Interviewer: The target is a Crp/Fnr family transcription regulator from Alphaproteobacteria: MAIDALVKPLMNVAIFQGLKPLQITEIARRAERVVYRPGQAIIEEDVDGDAAVLIVSGDAVRISGPGCEGAPREIAQGALLGEMAMLIETQHSSTVIARGSVRALRITRADLHAQMEEDPAVADHFVGKITGRLTRLAQELRTVDATLGGGQENLADATVH

The starting minibinder is: DEAEEILEKAFKSSNPRLREAAYYFYFFLIYYPSSSRNREEAEELSRELMELFREFLDEEENQ

Predicted complex (target, then binder):
Amino acid sequence: MAIDALVKPLMNVAIFQGLKPLQITEIARRAERVVYRPGQAIIEEDVDGDAAVLIVSGDAVRISGPGCEGAPREIAQGALLGEMAMLIETQHSSTVIARGSVRALRITRADLHAQMEEDPAVADHFVGKITGRLTRLAQELRTVDATLGGGQENLADATVH
Amino acid sequence: DEAEEILEKAFKSSNPRLREAAYYFYFFLIYYPSSSRNREEAEELSRELMELFREFLDEEENQ
Repeated sequence: MAIDALVKPLMNVAIFQGLKPLQITEIARRAERVVYRPGQAIIEEDVDGDAAVLIVSGDAVRISGPGCEGAPREIAQGALLGEMAMLIETQHSSTVIARGSVRALRITRADLHAQMEEDPAVADHFVGKITGRLTRLAQELRTVDATLGGGQENLADATVH
Repeated sequence: DEAEEILEKAFKSSNPRLREAAYYFYFFLIYYPSSSRNREEAEELSRELMELFREFLDEEENQ
């Protein structure tokens, strides 16, 4: 698949939304194309991660971690798995298995870090996205704390997701 | 330093939202200096978040 065909799938990923096409093209150029065979783990719970994995095509299923208590969860095409592992040193919190042949892009932390060092606008982008998430989450935590006795239903809904 | 101690505890919190916030705060602290963001605003945000983390972590320890 040509790099041009990867730009739109990448642009649709929430954390990448707002990057310019040339910046997305550079992410695609640095990324490693991989194919997972049926049964292969794409990410593994409690294993150190060094990359996020974008599902380009194929069937994958999350079999452990948050949200899997009732049954395995199907992974949609275009999902970015292990997002935090491309940003910081961390362990994956879930296991996702390829059910069929899965075509994916691996976006490594090392490559993303190098791109941010080479292009401050890319650094501004990810810092901005993460700061936005952080401030919204802090507001949610303060709101839940302030209304804990009176907001039972909202708390229960928030904690499920 | 003080942020590192708070983050180590927050990463292990039983509250998944606090763990998620800790990951975002960790990324912010690493990469904020490489961005063009106003330093004074970043320091103020850091103080507010550390206070928030302390409050939730103290509550976990006092159960």

Designer: All structures and outcomes here come from prediction, not from measurement.

Interviewer: Binder Arg17 forms a salt bridge with target Glu140 and touches Leu137 and Leu141; binder Ala21 touches Leu137. How do p.Arg17Tyr and p.Ala21Phe affect the bound state?

Designer: It is predicted to be greatly destabilised. Tyr17 hydrogen-bonds to target Glu140, and Phe21 meets Leu134. Lost charge pairing or added bulk could be responsible.

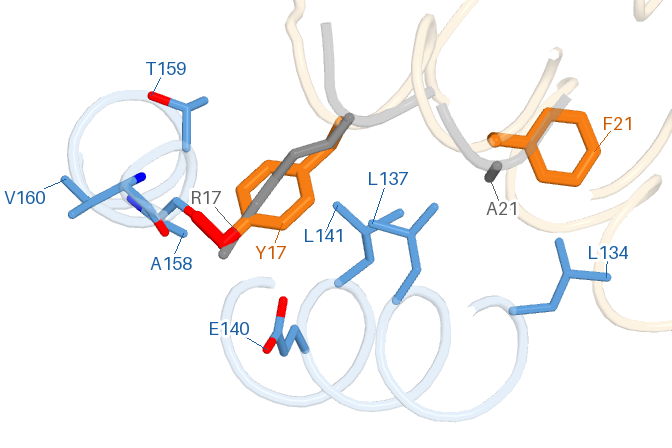
p.Arg17Tyr and p.Ala21Phe near target Leu134, Leu137 and Glu140, with old side chains gray, new ones orange and target residues blue. Only one of the repeated predictions is pictured each time, with dashes for its possible hydrogen bonds; a bond that most other predictions lack is treated as absent in the text.

Interviewer: Binder Phe27 sits among target Leu87, Ile88, Met116, Phe126, Val127 and Ile130, while binder Ser34 grazes Ala123. Should p.Phe27Trp and p.Ser34Lys go into affinity maturation?

Designer: Yes, they boost predicted binding, and this mutant becomes the working design. Trp27 keeps the hydrophobic contacts and hydrogen-bonds to target Leu87's backbone, which phenylalanine's ring cannot do. Lys34 pairs with target Glu117. Either may contribute.

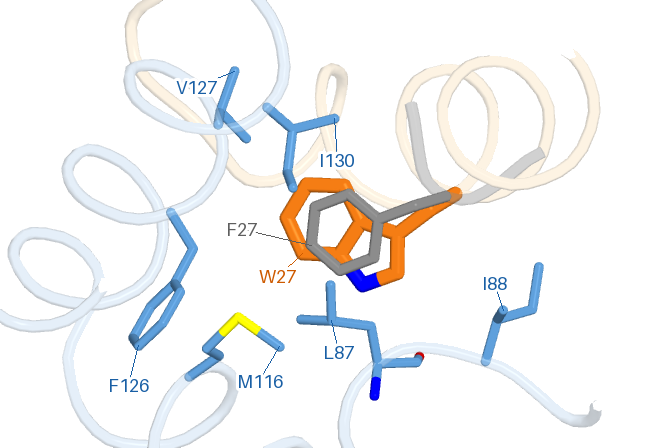
p.Phe27Trp among target Leu87, Met116 and Phe126.

Interviewer: Binder Arg17 now lies against target Asp157, and Trp27 has that backbone bond. Would p.Arg17Lys with p.Trp27Phe help or hurt?

Designer: Neither, really, in the prediction, so the working design stands. Lys17 forms a salt bridge with target Glu140, while Phe27 keeps the packing without the bond. These may be mild changes, or they may cancel.

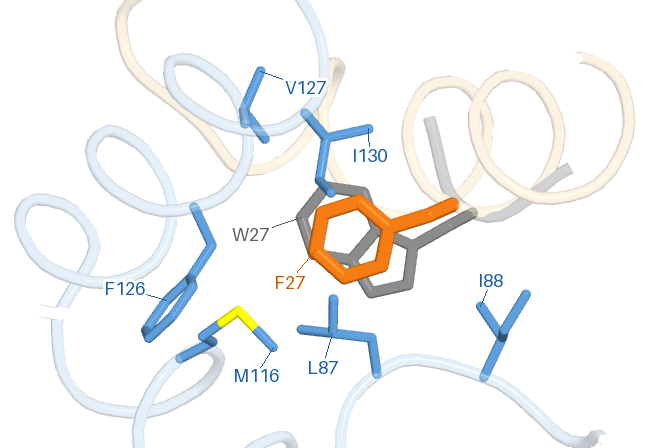
p.Trp27Phe beside target Leu87, Ile88 and Phe126.

Interviewer: Binder Pro16 has no steady partner; Tyr31 hydrogen-bonds to target His113 and touches Met116. With p.Pro16Glu and p.Tyr31Leu, would binding get stronger?

Designer: No, it is expected to weaken sharply. Glu16 finds no lasting partner. Leu31 touches target Leu87 and Met116 but loses His113, and binder Trp27 loses its backbone bond, suggesting that tyrosine supports its neighbour too.

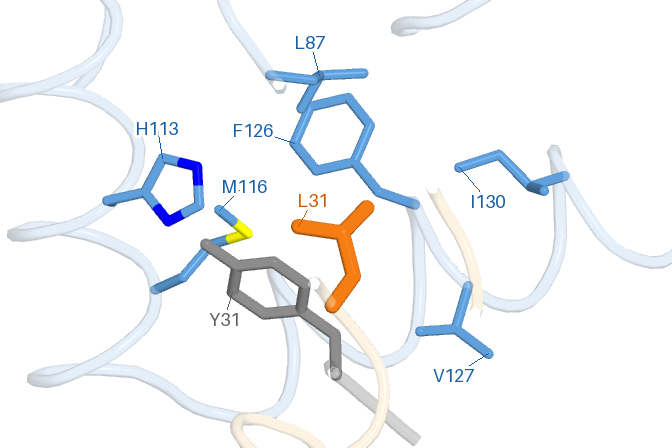
p.Tyr31Leu near target Leu87, His113 and Met116.

Interviewer: Characterise p.Tyr31Thr, at that same His113 contact, with p.Glu48Arg, where binder Glu48 skims target Arg142.

Designer: Very unfavourable for predicted binding. Thr31 touches target Met116 and Val127, but its hydroxyl seems too close to its own backbone to reach His113. Binder Trp27's bond disappears again. Arg48 has no steady contact and may be repelled by target Arg142.

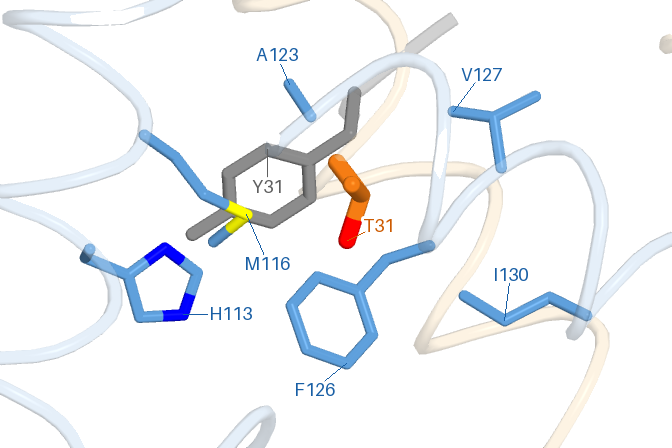
p.Tyr31Thr near target His113, Met116 and Val127.

Interviewer: Binder Tyr24 covers target Met84, Ile130, Arg133, Leu134 and Leu137, hydrogen-bonding to Arg133. Will p.Tyr24Ser, with p.Glu48Gln beside target Arg142, let the binder engage more strongly?

Designer: No, far less strongly, the model says. Ser24 retains only target Leu134, while Gln48 remains marginal. Uncovering that largely hydrophobic patch is the likelier cost.

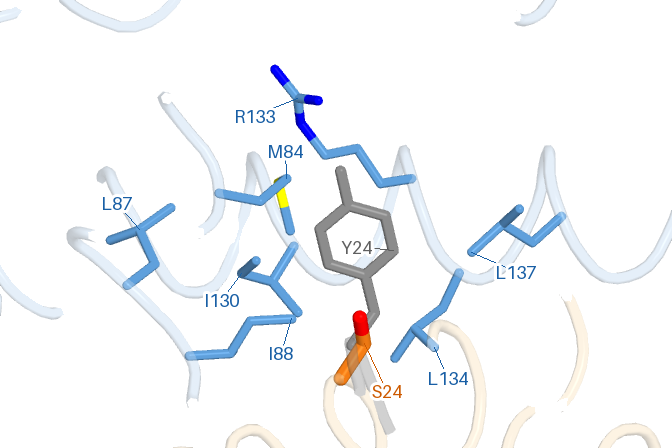
p.Tyr24Ser facing target Met84, Ile130, Arg133 and Leu134.

Interviewer: Binder Phe28 rests on target Val127 and Leu134, and Leu45 brushes Thr131. What do p.Phe28Val and p.Leu45His do to the bound state?

Designer: The modelled complex is heavily destabilised. Val28 touches only target Ile130, and His45 hydrogen-bonds to Thr135. That polar contact probably cannot repay the loss of a ring spanning nonpolar side chains.

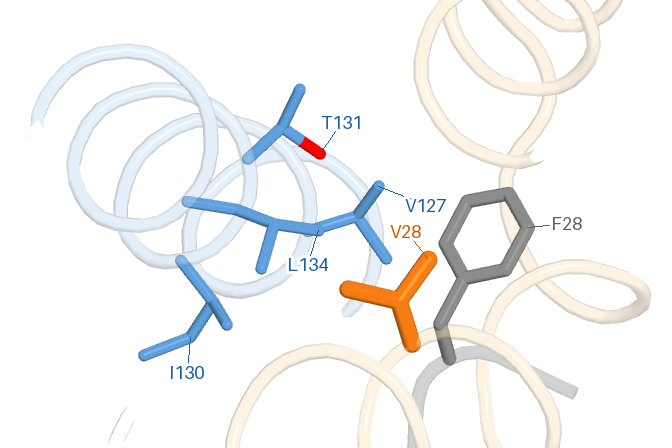
p.Phe28Val near target Val127, Ile130 and Leu134.

Interviewer: Binder Trp27 fills the pocket by target Leu87, and Leu52 touches Ala138, Leu141 and Arg142. Do p.Trp27Ile and p.Leu52Glu belong in a maturation round?

Designer: No, they undermine predicted binding. Ile27 loses target Met116, Phe126, Val127 and the backbone bond. Glu52 trades its packing for a salt bridge with target Arg142. Both positions seem to give up useful hydrophobic coverage.

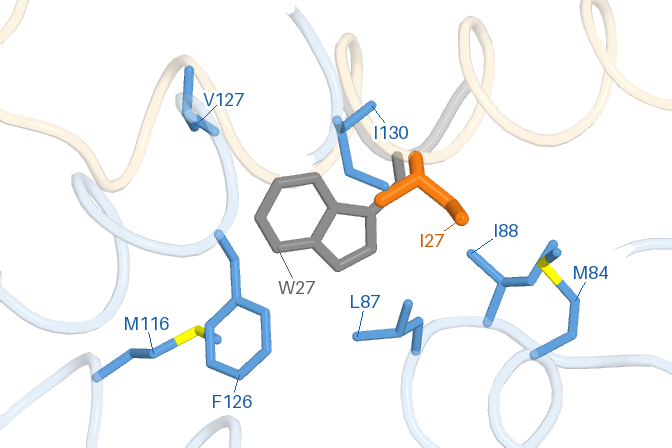
p.Trp27Ile among target Leu87, Met116 and Phe126.

Interviewer: Binder Leu49 meets target Leu134, near Leu52's patch at Ala138, Leu141 and Arg142. Would p.Leu49Ile and p.Leu52Phe help or hurt?

Designer: Hurt considerably, by prediction. Ile49 keeps target Leu134; Phe52 keeps Ala138 and Leu141 but loses Arg142. Binder Phe28 also leaves Leu134. A rigid ring or a branch near the backbone may upset the fit between helices.

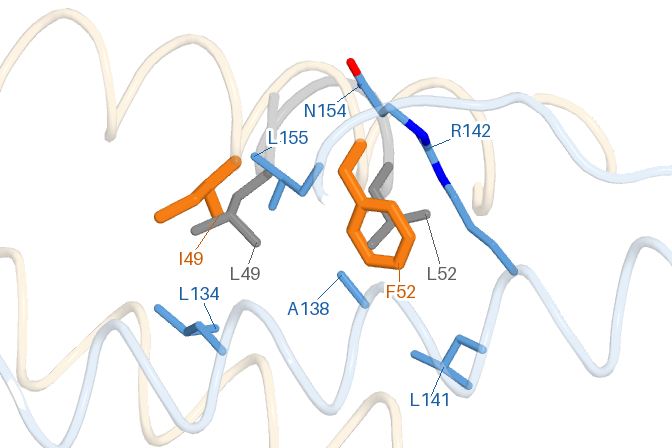
p.Leu49Ile and p.Leu52Phe near target Leu134, Ala138 and Leu141.

Interviewer: Binder Tyr24 spans the patch around target Arg133, and Lys34 pairs with Glu117. Would a binder carrying p.Tyr24Gln and p.Lys34Asp bind more strongly?

Designer: No, computed binding weakens greatly. Gln24 holds only target Met84 and Ile130, and Asp34 loses Glu117. Reduced coverage and an acid placed near another acid are both plausible causes.

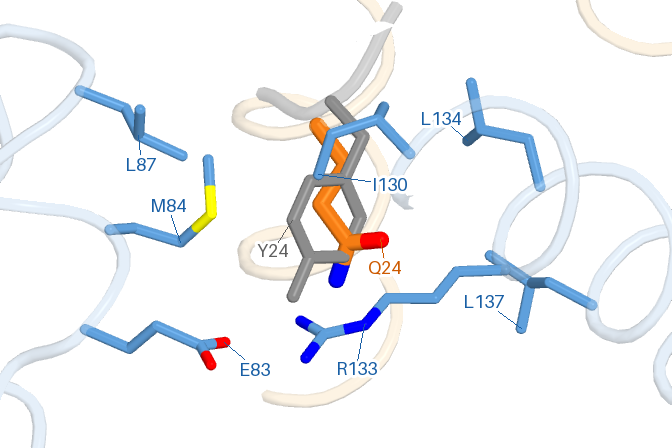
p.Tyr24Gln near target Met84, Ile130 and Arg133.

Interviewer: Binder Arg17 touches target Asp157, and Phe56 touches Leu141 and Asp145. What is the effect of p.Arg17Phe with p.Phe56Met?

Designer: Predicted binding suffers badly. Phe17 moves to target Leu155, and Met56 retains only Leu141. An uncharged ring at 17 may suit the nearby acids poorly, though the replacement at 56 could matter too.

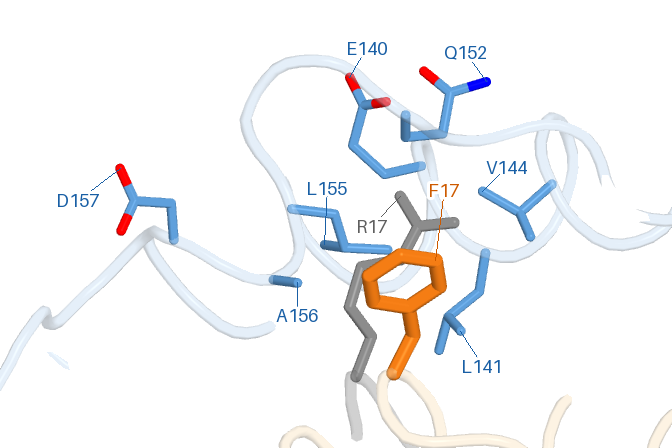
p.Arg17Phe near target Glu140, Leu155 and Asp157.

Interviewer: Binder Leu45 hardly reaches target Thr131, while Leu49 contacts Leu134. Will p.Leu45Met and p.Leu49Val strengthen engagement?

Designer: No, weaker engagement is expected. Met45 settles on target Thr131 and Val49 keeps Leu134, but binder Phe28 loses Leu134 and Trp27 loses Ile88. As with isoleucine, early branching at 49 may disturb neighbouring packing.

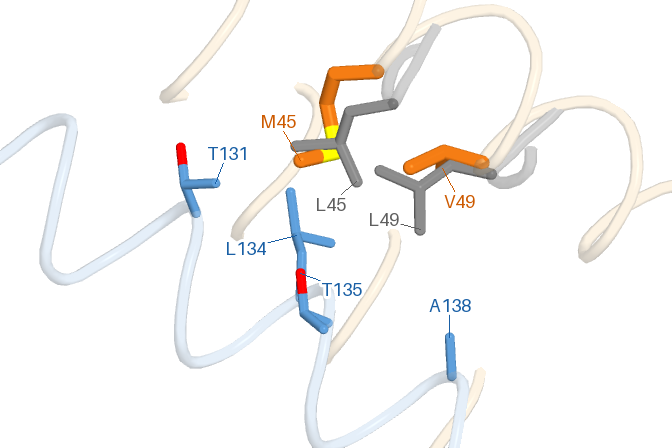
p.Leu45Met and p.Leu49Val near target Thr131 and Leu134.

Interviewer: Binder Glu20 lies on target Leu137, and Tyr23 on Met84, Ile88 and Thr90. How does the bound state respond to p.Glu20Asp and p.Tyr23Gln?

Designer: It is destabilised in the prediction. The shorter Asp20 scarcely reaches target Leu137, and Gln23 loses Thr90. Both seem to thin the packing at the interface's edge.

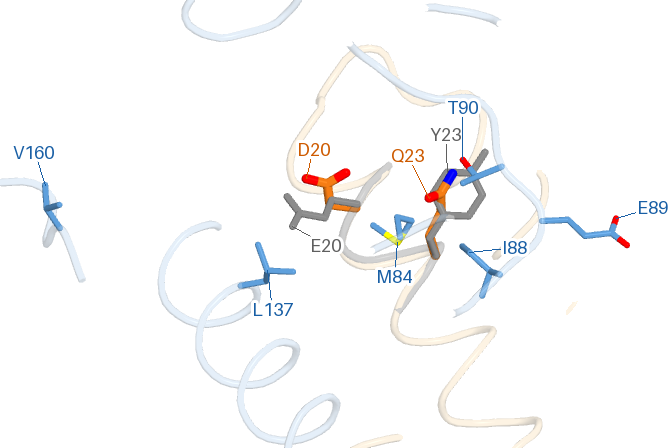
p.Glu20Asp and p.Tyr23Gln near target Ile88, Thr90 and Leu137.

Interviewer: Binder Tyr24 bonds to target Arg133, and Trp27 to Leu87's backbone. Should p.Tyr24Asp and p.Trp27Phe go forward for maturation?

Designer: No, modelled binding falls. Asp24 forms a salt bridge with target Arg133 but abandons Met84 and Leu137; Phe27 loses the bond and Met116. Since Phe27 is tolerated alongside Lys17, I suspect position 24, where charge pairing seems a poor substitute for a ring.

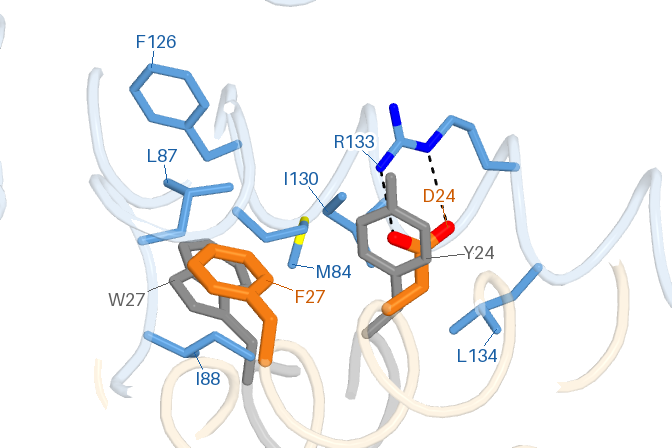
p.Tyr24Asp and p.Trp27Phe near target Leu87, Ile130 and Arg133.

Interviewer: Binder Tyr23 covers target Met84, Ile88 and Thr90, while Phe25 grazes Leu134. Do p.Tyr23His and p.Phe25Leu help or hurt?

Designer: They are predicted to hurt a great deal. His23 leaves those partners for target Glu89, although Leu25 does settle on Leu134. The smaller, more polar ring at 23 probably leaves hydrophobic surface exposed.

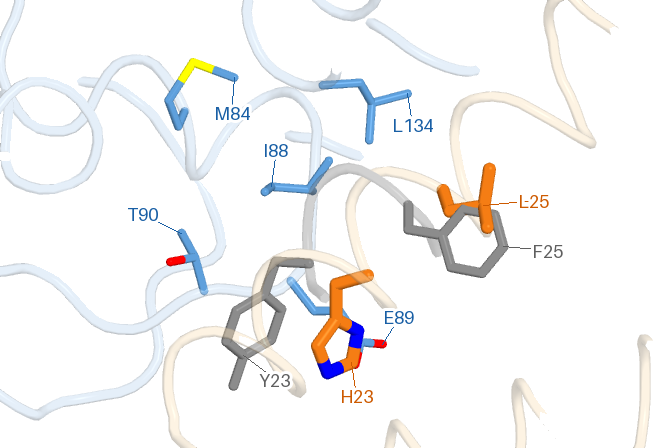
p.Tyr23His and p.Phe25Leu near target Ile88, Glu89 and Leu134.

Interviewer: With binder Arg17 by target Asp157 and Trp27 bonded to Leu87, would p.Arg17Tyr and p.Trp27Tyr make binding stronger?

Designer: No, much weaker in the model. Tyr17 touches only target Leu141, and Tyr27 loses Met116 and the backbone bond. Each mutant with an aromatic at 17 has fared badly, though always alongside another replacement.

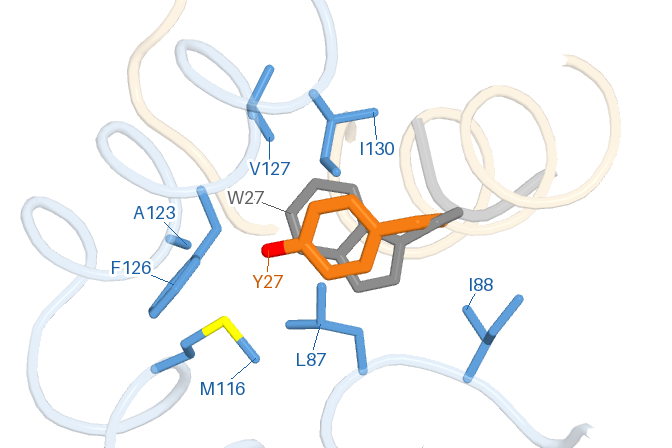
p.Trp27Tyr among target Leu87, Met116 and Phe126.

Interviewer: Binder Arg37, in a loop, touches target Val127; Leu52 touches Ala138, Leu141 and Arg142. Characterise p.Arg37Met with p.Leu52Val.

Designer: Favourable: predicted binding improves, making this the working design. Val52 keeps the same partners, while Met37 only brushes target Val127 and Thr131. Binder Tyr23 gains a hydrogen bond to Thr90, and Leu45 settles on Thr131. A compact nonpolar residue at 52 may ease the fit, but the replacements' contributions cannot be separated.

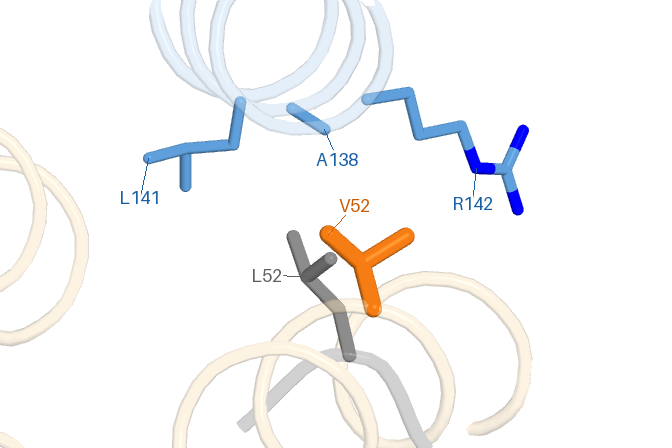
p.Leu52Val against target Ala138, Leu141 and Arg142.

Interviewer: Binder Tyr26 touches target Ile88, as does Trp27 from its pocket. Will p.Tyr26Ala and p.Trp27Phe give stronger engagement?

Designer: No, about the same is predicted, so neither is kept. Ala26 still touches target Ile88; Phe27 loses it and the backbone bond, but binder Tyr23 picks up Ile88. The ring at 26 looks dispensable, and phenylalanine again seems adequate at 27.

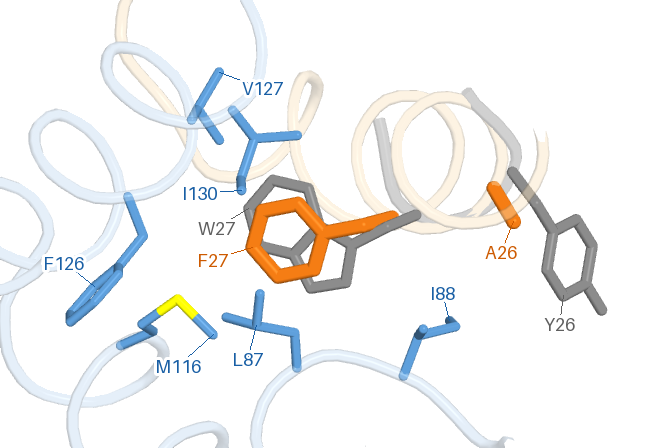
p.Tyr26Ala and p.Trp27Phe near target Leu87 and Ile88.

Interviewer: Binder Tyr24 covers the patch from target Met84 to Leu137, bonding to Arg133, and Glu59 sits near the like-charged Asp145. How do p.Tyr24Trp and p.Glu59Arg affect the bound state?

Designer: It is predicted to be stabilised, and both join the working design. Trp24 gives up target Leu137 and the Arg133 bond but reaches Leu87. Arg59 hydrogen-bonds to target Leu141's backbone, and binder Glu48 pairs with Arg142. A broader ring and relief of repulsion could both help.

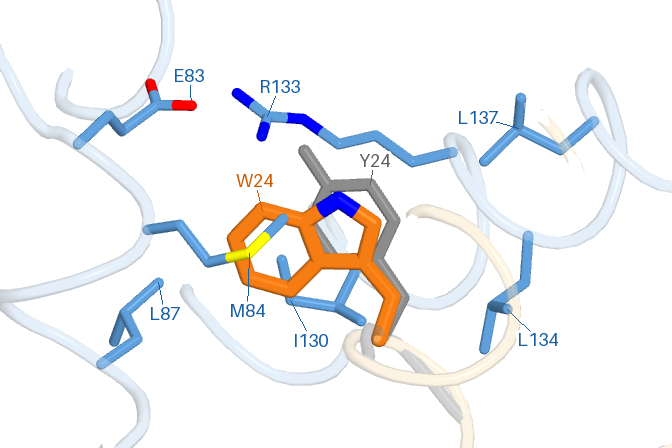
p.Tyr24Trp among target Met84, Leu87, Ile130 and Arg133.

Interviewer: Which design is best overall?

Designer: That one, with p.Tyr24Trp, p.Phe27Trp, p.Ser34Lys, p.Arg37Met, p.Leu52Val and p.Glu59Arg. Its predicted binding is far better than the starting design's, and its interface is modelled with confidence.

Its sequence is: DEAEEILEKAFKSSNPRLREAAYWFYWFLIYYPKSSMNREEAEELSRELMEVFREFLDREENQ

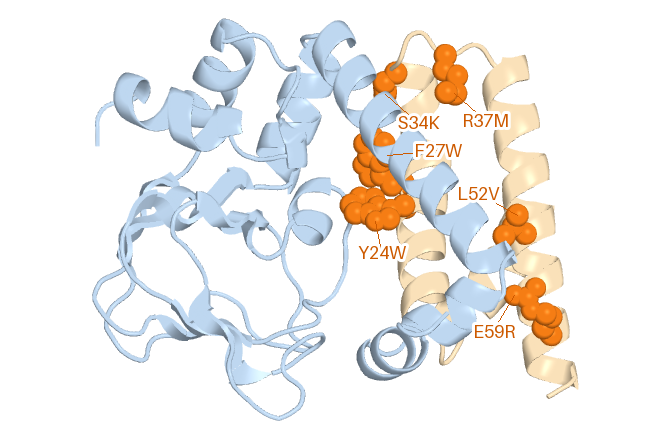
The final complex, with the target pale blue, the binder pale orange and side chains that differ from the start as orange spheres.

Interviewer: What does this target want from a binder?

Designer: Replacements come in pairs here, so single-position lessons are inferences. The predictions favour an aromatic face on the binder's second helix: tryptophan or tyrosine at 24 over target Met84 and Ile130, tryptophan or phenylalanine at 27 by Leu87 and Phe126, and phenylalanine at 28 on Val127 and Leu134. Tyrosines suit 23, by target Thr90, and 31, by His113. On the third helix, they favour leucine at 49 and a modest aliphatic at 52, facing target Leu134, Ala138 and Leu141.

Around that core, they favour positive side chains at binder 17, 34 and 59, near target Glu140, Glu117 and Asp145. They disfavour aromatics at 17 or 52, early branching at 49, shrinking the central rings, and trading hydrophobic coverage for a salt bridge.